# Shaping a minibinder for a PqqD family peptide chaperone

The target is a PqqD family peptide chaperone of the HPr-rel-A system, from Rhodospirillales; the sequence used may be a single domain of the protein. Its binding site combines β-strands, their connecting loops and a neighboring helical surface.

Target sequence: MNEASHLWYVPESGSLVWRSFDSYSLLYNERSGNTHVLDPLSREILDLLQESPRDERALLQELTSLVGDDDPEALREAIGEALVAFDSAGLIFPAYHS

The starting binder, 76 residues long: PFLLIINFPGLFPEAEDEEEREKIREKIREEIKKKLQEYIPDTEEVLLLVKKLLEAMLEWVEPLLKKRLRRRRRRR

Structure prediction before any mutation:
């Protein structure tokens, strides 16, 4: 029985290859052959999910602590967009709380 | 803060066709420009950043893709 939130996670794998360039991160996924470009916020979201599974609320809470709360709705929207994009790209997967 | 996530699924296929690579470069350039323009009003700044990002992507990713395609041939 799932609640309204998902725990998102990055599969345990060394298949992600990173390179920083200016303020951006380049990500190559060796399993898929896909390339991704992330800004610092998107990179931080994915880093948090690589560290441990998190739901959207936890991400918002942690990111608010790191970047401040100048525009909380914009941050919430950015997190939501990032999760959709990461899921569509096969970078993150949902897990159940129970 | 703004969000930039650009996903290029299969943009570096096993094909060795230079024409295909140029099409991929054009698609990457257009997508990066479109996304950055949403957040950066200065078009000149966007174009410079697009050039830098495209160069970095192609220079960095191409060796990794070739390594992936040749993994069985070059195993130590």
């Amino acid at each position: 029985m799932n609640e309204a939130s998902h725990l998102w996670y990055v599969p345990e794998s060394g298949s992600l290859v990173w390179r920083s360039f200016d303020s951006y991160s380049l990500l190559y996924n060796e399993r898929s052959g896909n390339t991704h470009v992330l800004d610092p916020l998107s990179r931080e979201i994915l880093d948090l999910l690589q560290e441990s599974p998190r739901d959207e609320r936890a991400l918002l809470q942690e990111l608010t602590s790191l970047v401040g709360d100048d525009d909380p709705e914009a941050l919430r929207e950015a997190i939501g967009e990032a999760l959709v994009a990461f899921d569509s790209a096969g970078l993150i997967f949902p897990a159940y709380h129970s | 803060p703004f969000l930039l996530i650009i996903n290029f699924p299969g943009l570096f296929p096993e094909a060795e066709d230079e024409e295909e690579r140029e099409k991929i470069r054009e698609k990457i350039r257009e997508e990066i420009k479109k996304k950055l323009q949403e957040y950066i009003p200065d078009t000149e700044e966007v174009l410079l950043l697009v050039k830098k990002l495209l160069e970095a992507m192609l220079e960095w990713v191409e060796p990794l893709l070739k390594k992936r395609l040749r993994r069985r041939r070059r195993r130590r």

At the outset, a short binder strand pairs with the target's strand at Thr35 and Val37, while the binder's second helix lies across the target's Phe21, Leu26 and Tyr28. Every structure and binding effect described here comes from computation, not measurement. Each variant is built on the best design so far, the incumbent, and compared with it. Changes always refer to binder residues.

## 1. What does Leu3Pro/Lys52Arg do?

It scores above the starting design and becomes the incumbent. In the binder's opening loop, Leu3 rests on the target's Ser42 and Glu81, whereas Pro3 only grazes target Asp39. In the second helix, Arg52 keeps both roles of the lysine, lying against target Phe21 and forming a salt bridge with Asp22. Binder Asn7 also gains contact with target Ala89. Proline may stiffen the loop, or arginine may suit the aromatic and acidic pair better, but their contributions cannot be separated.

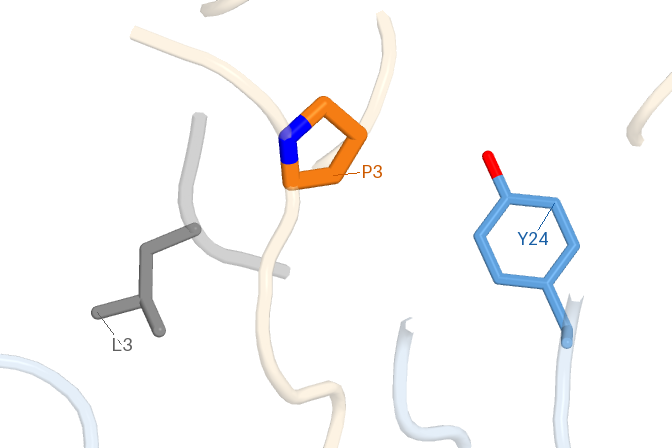
Leu3Pro near target Tyr24, with the old binder laid onto the new pose and the old side chain in gray, the new one in orange and target residues in blue. Throughout, dashed lines are the polar contacts of just the one model drawn; the discussion ignores those that don't recur across predictions.

## 2. How does Leu64Val fare?

Predicted binding is weaker, and the change is dropped. Leu64, in the second helix, packs against the target's Tyr28. Valine is shorter and less suited to helices, either of which could matter, but the variant yields no reliable pose, so the explanation is uncertain.

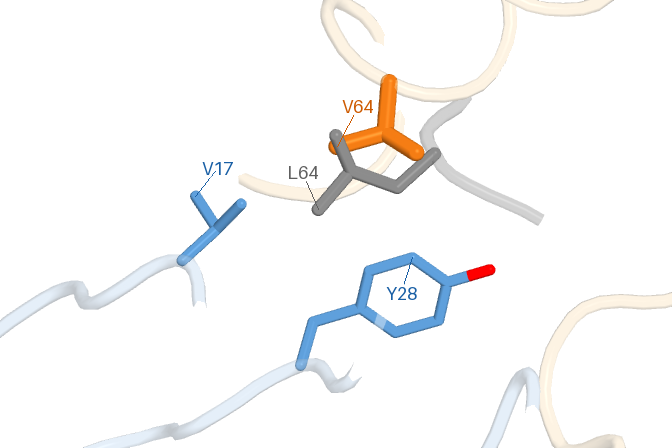
Leu64Val beside target Val17 and Tyr28.

## 3. What comes of Phe2Asn/Glu59Lys?

The variant scores level with the incumbent, which stays. Phe2, in the opening loop, touches the target's Asp39, and Asn2 lies against Glu81 instead. Helical Glu59 only brushes target Arg19, and Lys59 finds no lasting partner. Binder Leu4 gains a backbone hydrogen bond to target Asp39, to no net benefit. Neither original side chain appears essential here.

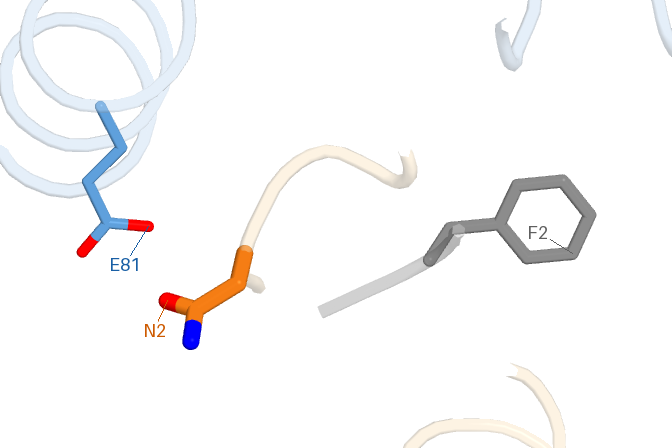
Phe2Asn and target Glu81, with the old binder laid onto the new pose.

## 4. What is the effect of Trp60Leu?

Predicted binding hardly moves, and tryptophan is retained. From the second helix, Trp60 spreads over the target's Val17, Trp18, Arg19, Leu26, Leu27 and Tyr28. Leucine gives up Trp18 and Leu27 but reaches the rest, and the extra bond from binder Leu4 to target Asp39 appears again. A smaller hydrophobic side chain seems able to cover the essential part of this patch.

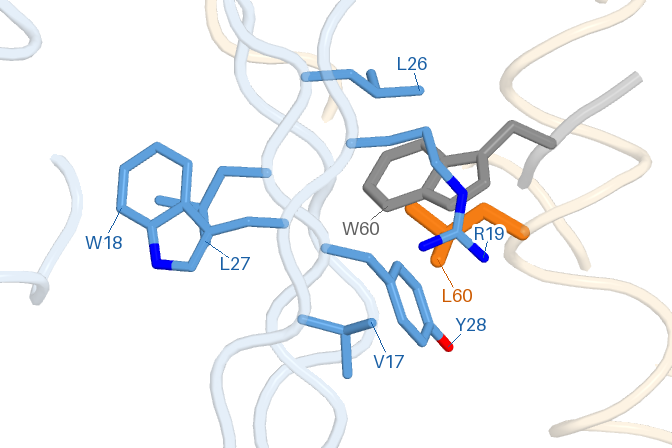
Trp60Leu against target Val17, Trp18, Arg19, Leu26, Leu27 and Tyr28.

## 5. What happens with Pro9Asp/Gly10Arg?

The pair is predicted to stabilize the complex greatly, and both changes are carried forward. They sit in the loop after the binder's strand. Asp9, like the proline, just skims the target's Asn34. The backbone hydrogen bond from Gly10 to Asn34 gives way to Arg10 packing against target Gly33.

Farther off, binder Phe2 settles on target Glu81, and Leu4 gains contact with target Val37 and a backbone bond to Asp39, while the second helix loses contacts with target Phe21 and Leu27. Replacing proline and glycine alters the shapes a loop can adopt, which may seat the strand better, though neither change can be credited alone.

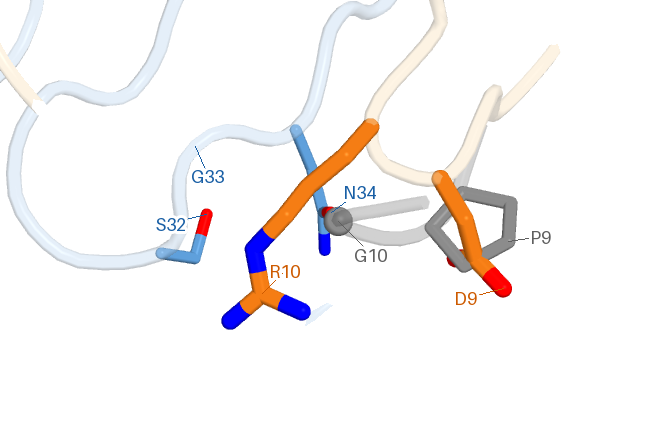
Pro9Asp/Gly10Arg beside target Ser32, Gly33 and Asn34.

## 6. Where does Ile40Leu/Leu64Val rank?

It scores far below the incumbent and is discarded. Ile40, in a binder loop, has only a glancing contact with the target's Tyr24, which leucine does not maintain. Val64 still meets target Tyr28 and adds Glu30, but binder Leu4, Arg10 and Leu11 lose their hold on target Val37, Gly33 and Thr35, respectively. Leu64Val is also unfavorable alone, so it probably contributes.

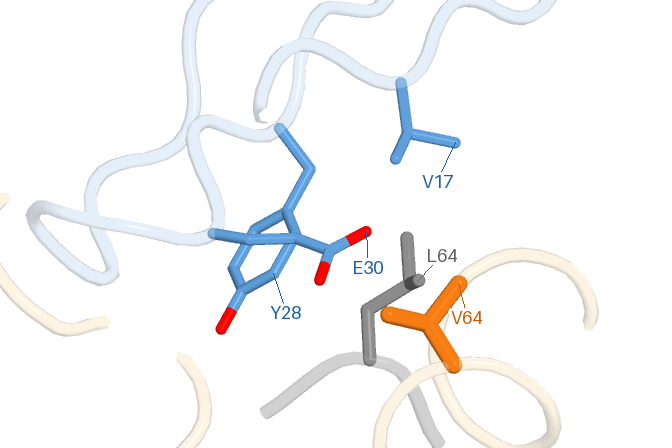
Leu64Val with target Val17, Tyr28 and Glu30.

## 7. What does Val61Asn do to the complex?

It is predicted to destabilize it severely, so valine stays. Val61, in the second helix, nestles against the target's Leu26 and Tyr28, while asparagine makes no persistent contact. Farther along the helix, Leu65 leaves target Tyr28 and Arg68 loses its hydrogen bond to the backbone of target Glu30. A polar amide probably suits this oily patch poorly and loosens the helix around it.

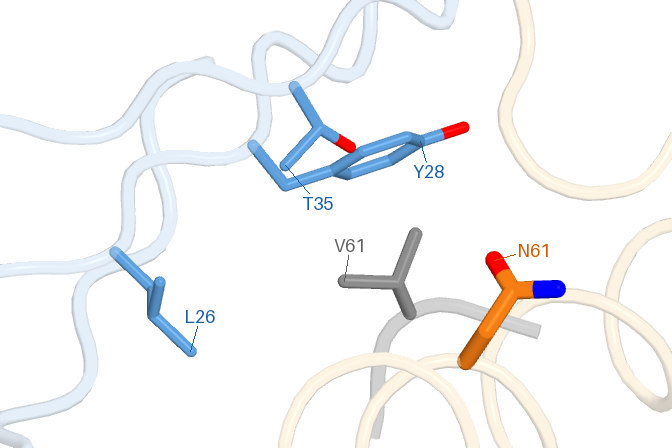
Val61Asn facing target Leu26, Tyr28 and Thr35.

## 8. How does Ile6Ala/Arg10Leu compare?

Predicted binding is much weaker, and neither change is kept. In the binder's strand, Ala6 preserves the backbone hydrogen bond to the target's Val37. In the following loop, Leu10 touches target Thr35 in place of arginine's Gly33, and binder Leu11 loses Thr35. The cost could lie in the smaller strand side chain, the rearranged loop or both.

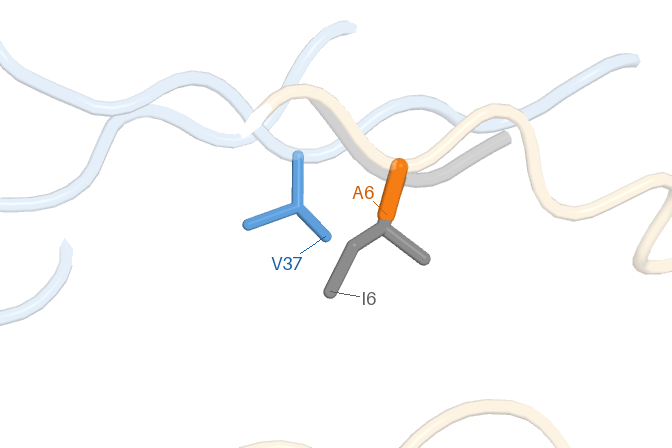
Ile6Ala opposite target Val37.

## 9. What follows from Asn7Glu?

The variant falls far below the incumbent in score and is set aside. Asn7, in the binder's strand, both packs against and hydrogen-bonds to the target's His36. Glutamate keeps the packing but bonds to target Asn34 instead. Binder Leu4 and Phe8 lose their packing on target Val37 and Thr35, and the salt bridge from binder Glu59 to target Arg19 disappears. The short, neutral amide seems to fit beside His36 better than a longer, charged group.

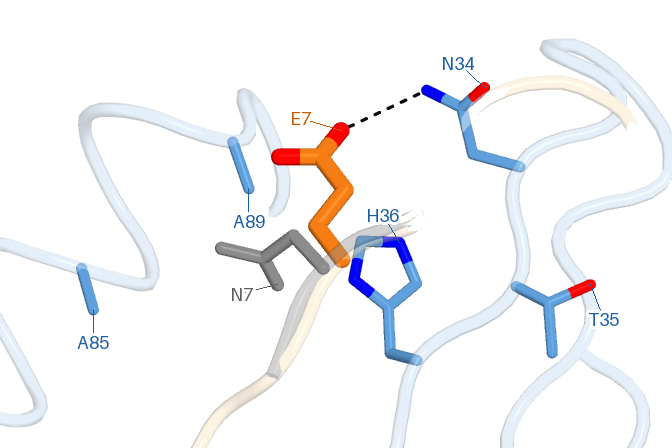
Asn7Glu among target Asn34, Thr35, His36, Ala85 and Ala89.

## 10. How does Phe8Asp/Leu64Ala turn out?

It is predicted to destabilize the complex heavily, and the incumbent stands. Phe8, in the strand, bonds through its backbone to the target's Thr35 and packs against it; aspartate does neither, making only faint contact with target Tyr28 and Gly33. In the helix, Ala64 no longer reaches Tyr28. The binder shifts, and its opening loop loses contacts with target Tyr24, Ala78 and Glu81. Stripping hydrophobic side chains from both strand and helix plausibly unseats it.

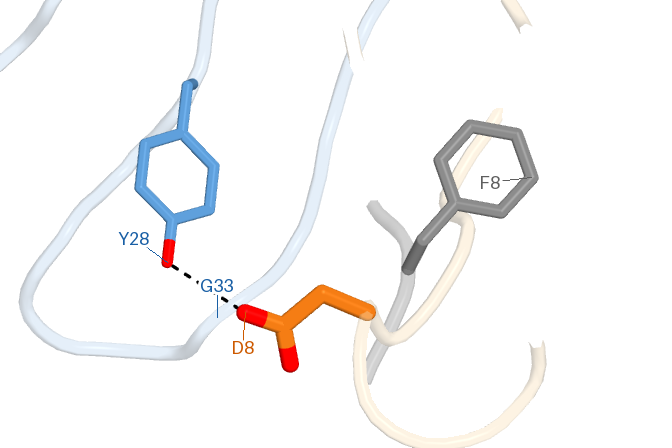
Phe8Asp near target Tyr28 and Gly33, with the old binder laid onto the new pose.

## 11. What difference does Leu4Phe make?

Predicted binding is weaker, so leucine remains. Just before the binder's strand, Leu4 fits among the target's Tyr24, Val37 and Asp39, with backbone hydrogen bonds to Asp39 and Ser42. Phenylalanine keeps Tyr24 and Asp39 but loses Val37 and the Ser42 bond. Its rigid ring may fit this niche less well than leucine's smaller, branched tip.

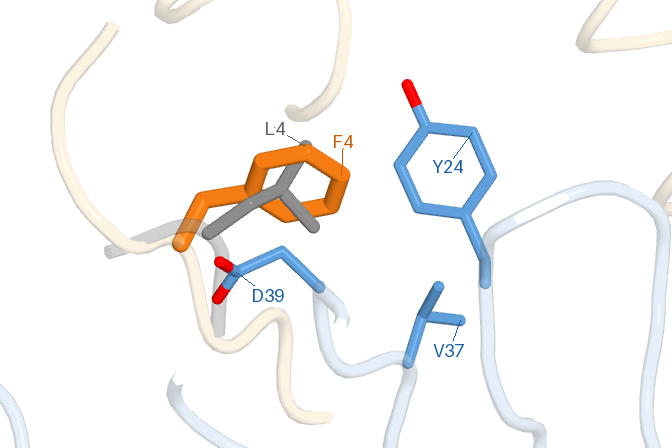
Leu4Phe with target Tyr24, Val37 and Asp39.

## 12. What does Pro3Gln bring?

Its score is about even with the incumbent's, and proline is kept. In the incumbent, Pro3 of the opening loop lies on the target's helical Ala78, Glu81 and Ala82. With glutamine the pose moves: Gln3 hydrogen-bonds to target His36 and packs against Leu38 and Phe86, while binder Leu4 loses target Tyr24 and its backbone pairing with Asp39. The gains and losses apparently balance.

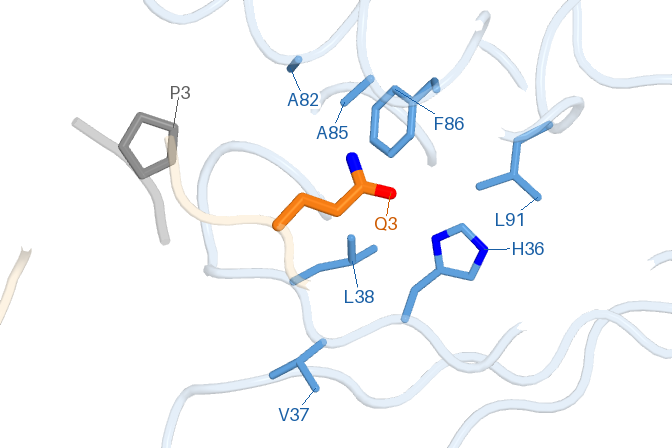
Pro3Gln near target His36, Leu38 and Phe86, with the old binder laid onto the new pose.

## 13. How does Ile6Trp perform?

It scores well below the incumbent and is not adopted. Tryptophan keeps the strand's backbone bond to the target's Val37 and adds side-chain packing there. However, binder Phe2, Leu4 and Ile5 lose contact with target Glu81, Val37 and Leu38, respectively. The bulky ring may win its contact by crowding its neighbors out of place.

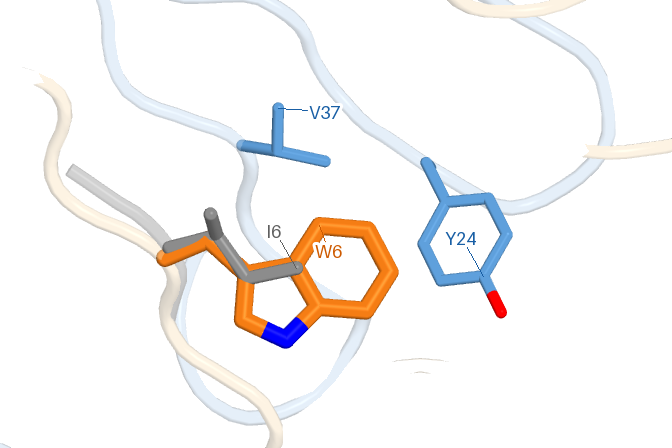
Ile6Trp beside target Tyr24 and Val37.

## 14. What is the result of Leu4Asp/Arg68Glu?

Predicted binding is far weaker, and both changes are dropped. No dependable pose emerges, so only the old contacts offer clues. Loop residue Leu4 lies beside the target's Asp39, and helical Arg68 hydrogen-bonds to the backbone of target Glu30 and Arg31. The new carboxylates could be repelled by Asp39 and Glu30, and glutamate cannot donate arginine's hydrogen bonds, but this is conjecture.

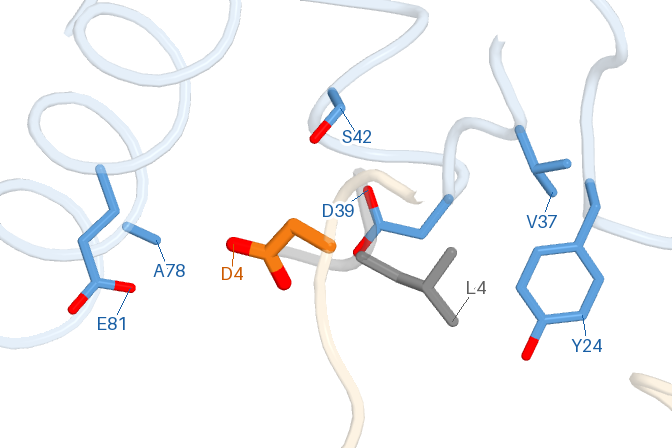
Leu4Asp with target Tyr24, Val37, Asp39, Ser42, Ala78 and Glu81.

## 15. What does Glu59Lys do by itself?

Predicted binding is essentially unchanged, and glutamate stays. In this incumbent, Glu59 of the second helix forms a salt bridge with the target's Arg19, whereas lysine has no stable partner. Nearby hydrophobic contacts reshuffle in both directions. The bridge seems to be worth little, as is common for charge pairs exposed to water.

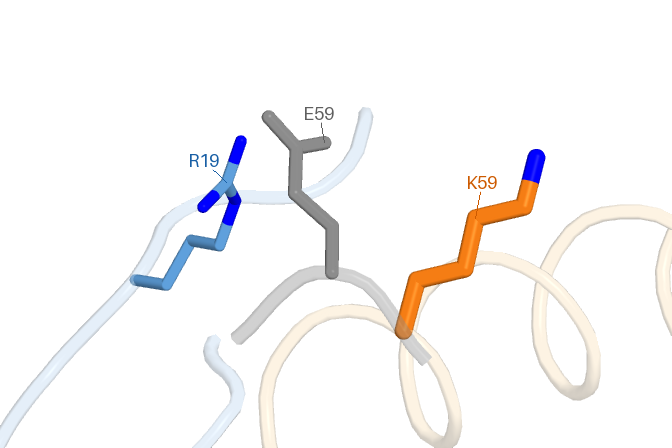
Glu59Lys near target Arg19.

## 16. How does Leu4Ala/Ile6Leu fare?

The pair is predicted to destabilize the complex sharply and is not carried forward. Ala4 retains backbone pairing with the target's Asp39 but loses the loop's packing at this position against Tyr24, Val37 and Asp39. In the strand, Leu6 keeps its backbone bond to target Val37 and also packs on it. Binder Phe2 and Pro3 both leave target Glu81. The emptied space at position 4 is a likely cause, although Leu6 is not tested alone.

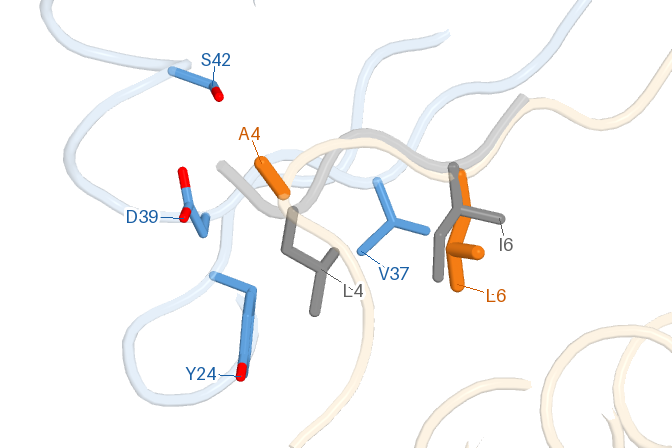
Leu4Ala/Ile6Leu with target Tyr24, Val37, Asp39 and Ser42.

## 17. What comes of Ile6Met?

It scores far above the incumbent and takes its place. Methionine preserves the strand's backbone bond to the target's Val37 and packs against that residue too. In the second helix, Leu49 and Ala56 gain target Phe21, and Trp60 gains Leu27. Some contacts lapse, including binder Phe8 packing on target Thr35 and Arg10 on Gly33.

Touching Val37 cannot be the whole explanation, since tryptophan and leucine do that as well. Methionine's slender, flexible chain may fill the space without displacing Leu4, which stays on Val37.

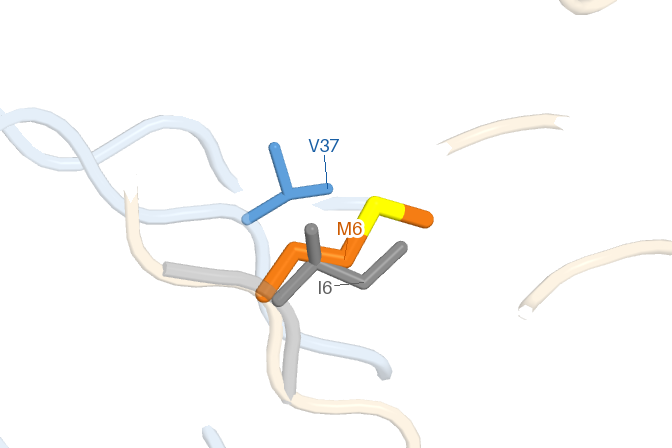
Ile6Met against target Val37.

## 18. What happens with Met6Val/Glu30Ala?

Predicted binding becomes much weaker, so the incumbent is unchanged. Val6 keeps the strand's backbone bond to the target's Val37 but no longer packs on it, and binder Leu49 and Ala56 leave target Phe21. The binder's own position 30, in its first helix, has no regular target contact as either glutamate or alanine. Losing methionine's reach is the likelier cause, though an effect of Ala30 on the fold cannot be excluded.

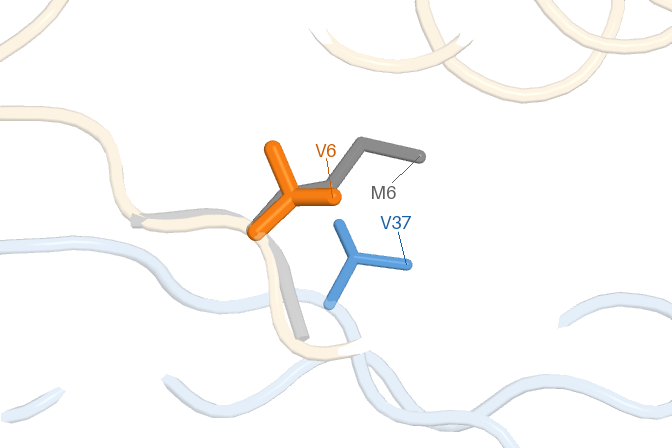
Met6Val opposite target Val37.

## 19. What does Leu4Phe do alongside Met6?

It scores far below the incumbent, and leucine is retained. Phenylalanine trades this loop position's contact with the target's Val37 for one with Tyr24. Backbone pairing with target Asp39 survives, but a further hydrogen bond to that residue is lost. As before, the ring gives up Val37, suggesting that shape matters here beyond hydrophobicity.

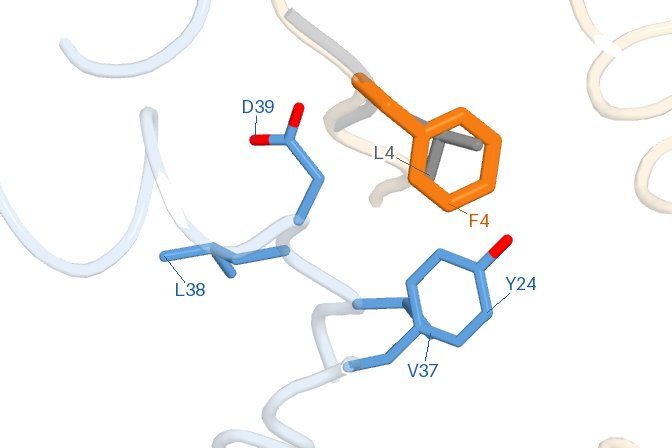
Leu4Phe among target Tyr24, Val37, Leu38 and Asp39.

## What does this target want from a binder?

The best design overall is variant 17, which carries Leu3Pro/Ile6Met/Pro9Asp/Gly10Arg/Lys52Arg. It scores far above the start, and its interface is modelled with confidence.

Final sequence: PFPLIMNFDRLFPEAEDEEEREKIREKIREEIKKKLQEYIPDTEEVLLLVKRLLEAMLEWVEPLLKKRLRRRRRRR

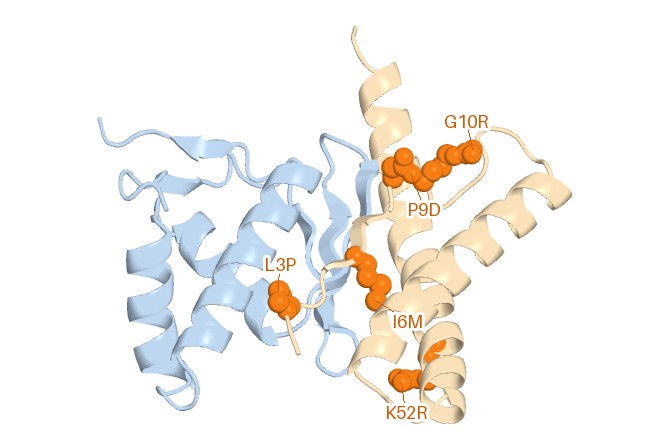
The whole final complex, with the target in pale blue, the binder in pale orange and the side chains that differ from the start as orange spheres.

The predictions favor a binder segment that pairs its backbone with the target's Thr35, Val37 and Asp39 and carries closely fitted side chains. That means leucine at binder position 4 and flexible methionine at 6, both on target Val37, and a neutral asparagine at 7 for target His36. Binder Ile5, never varied, covers target Leu38, Ala82, Ala85 and Phe86. Asp9 and Arg10 are favored as a pair, although neither has a lasting target contact in the final model.

On the second helix, the predictions favor hydrophobic side chains over the target's Val17, Leu26 and Tyr28: tryptophan or leucine at binder position 60, valine at 61 and leucine at 64. Binder Arg52 meets target Phe21 and Asp22, and Arg68 bonds to the backbone of target Glu30 and Arg31, though neither is tested alone. Binder positions 2, 3 and 59 appear more forgiving.

The single changes to avoid are phenylalanine at 4, tryptophan at 6, glutamate at 7, asparagine at 61 and valine at 64. Smaller side chains at 4 or 6 and acidic ones at 4, 8 or 68 also fare badly, but are seen only in combinations. Across these models, an added contact is no guarantee of stronger predicted binding; it must also suit the residues around it.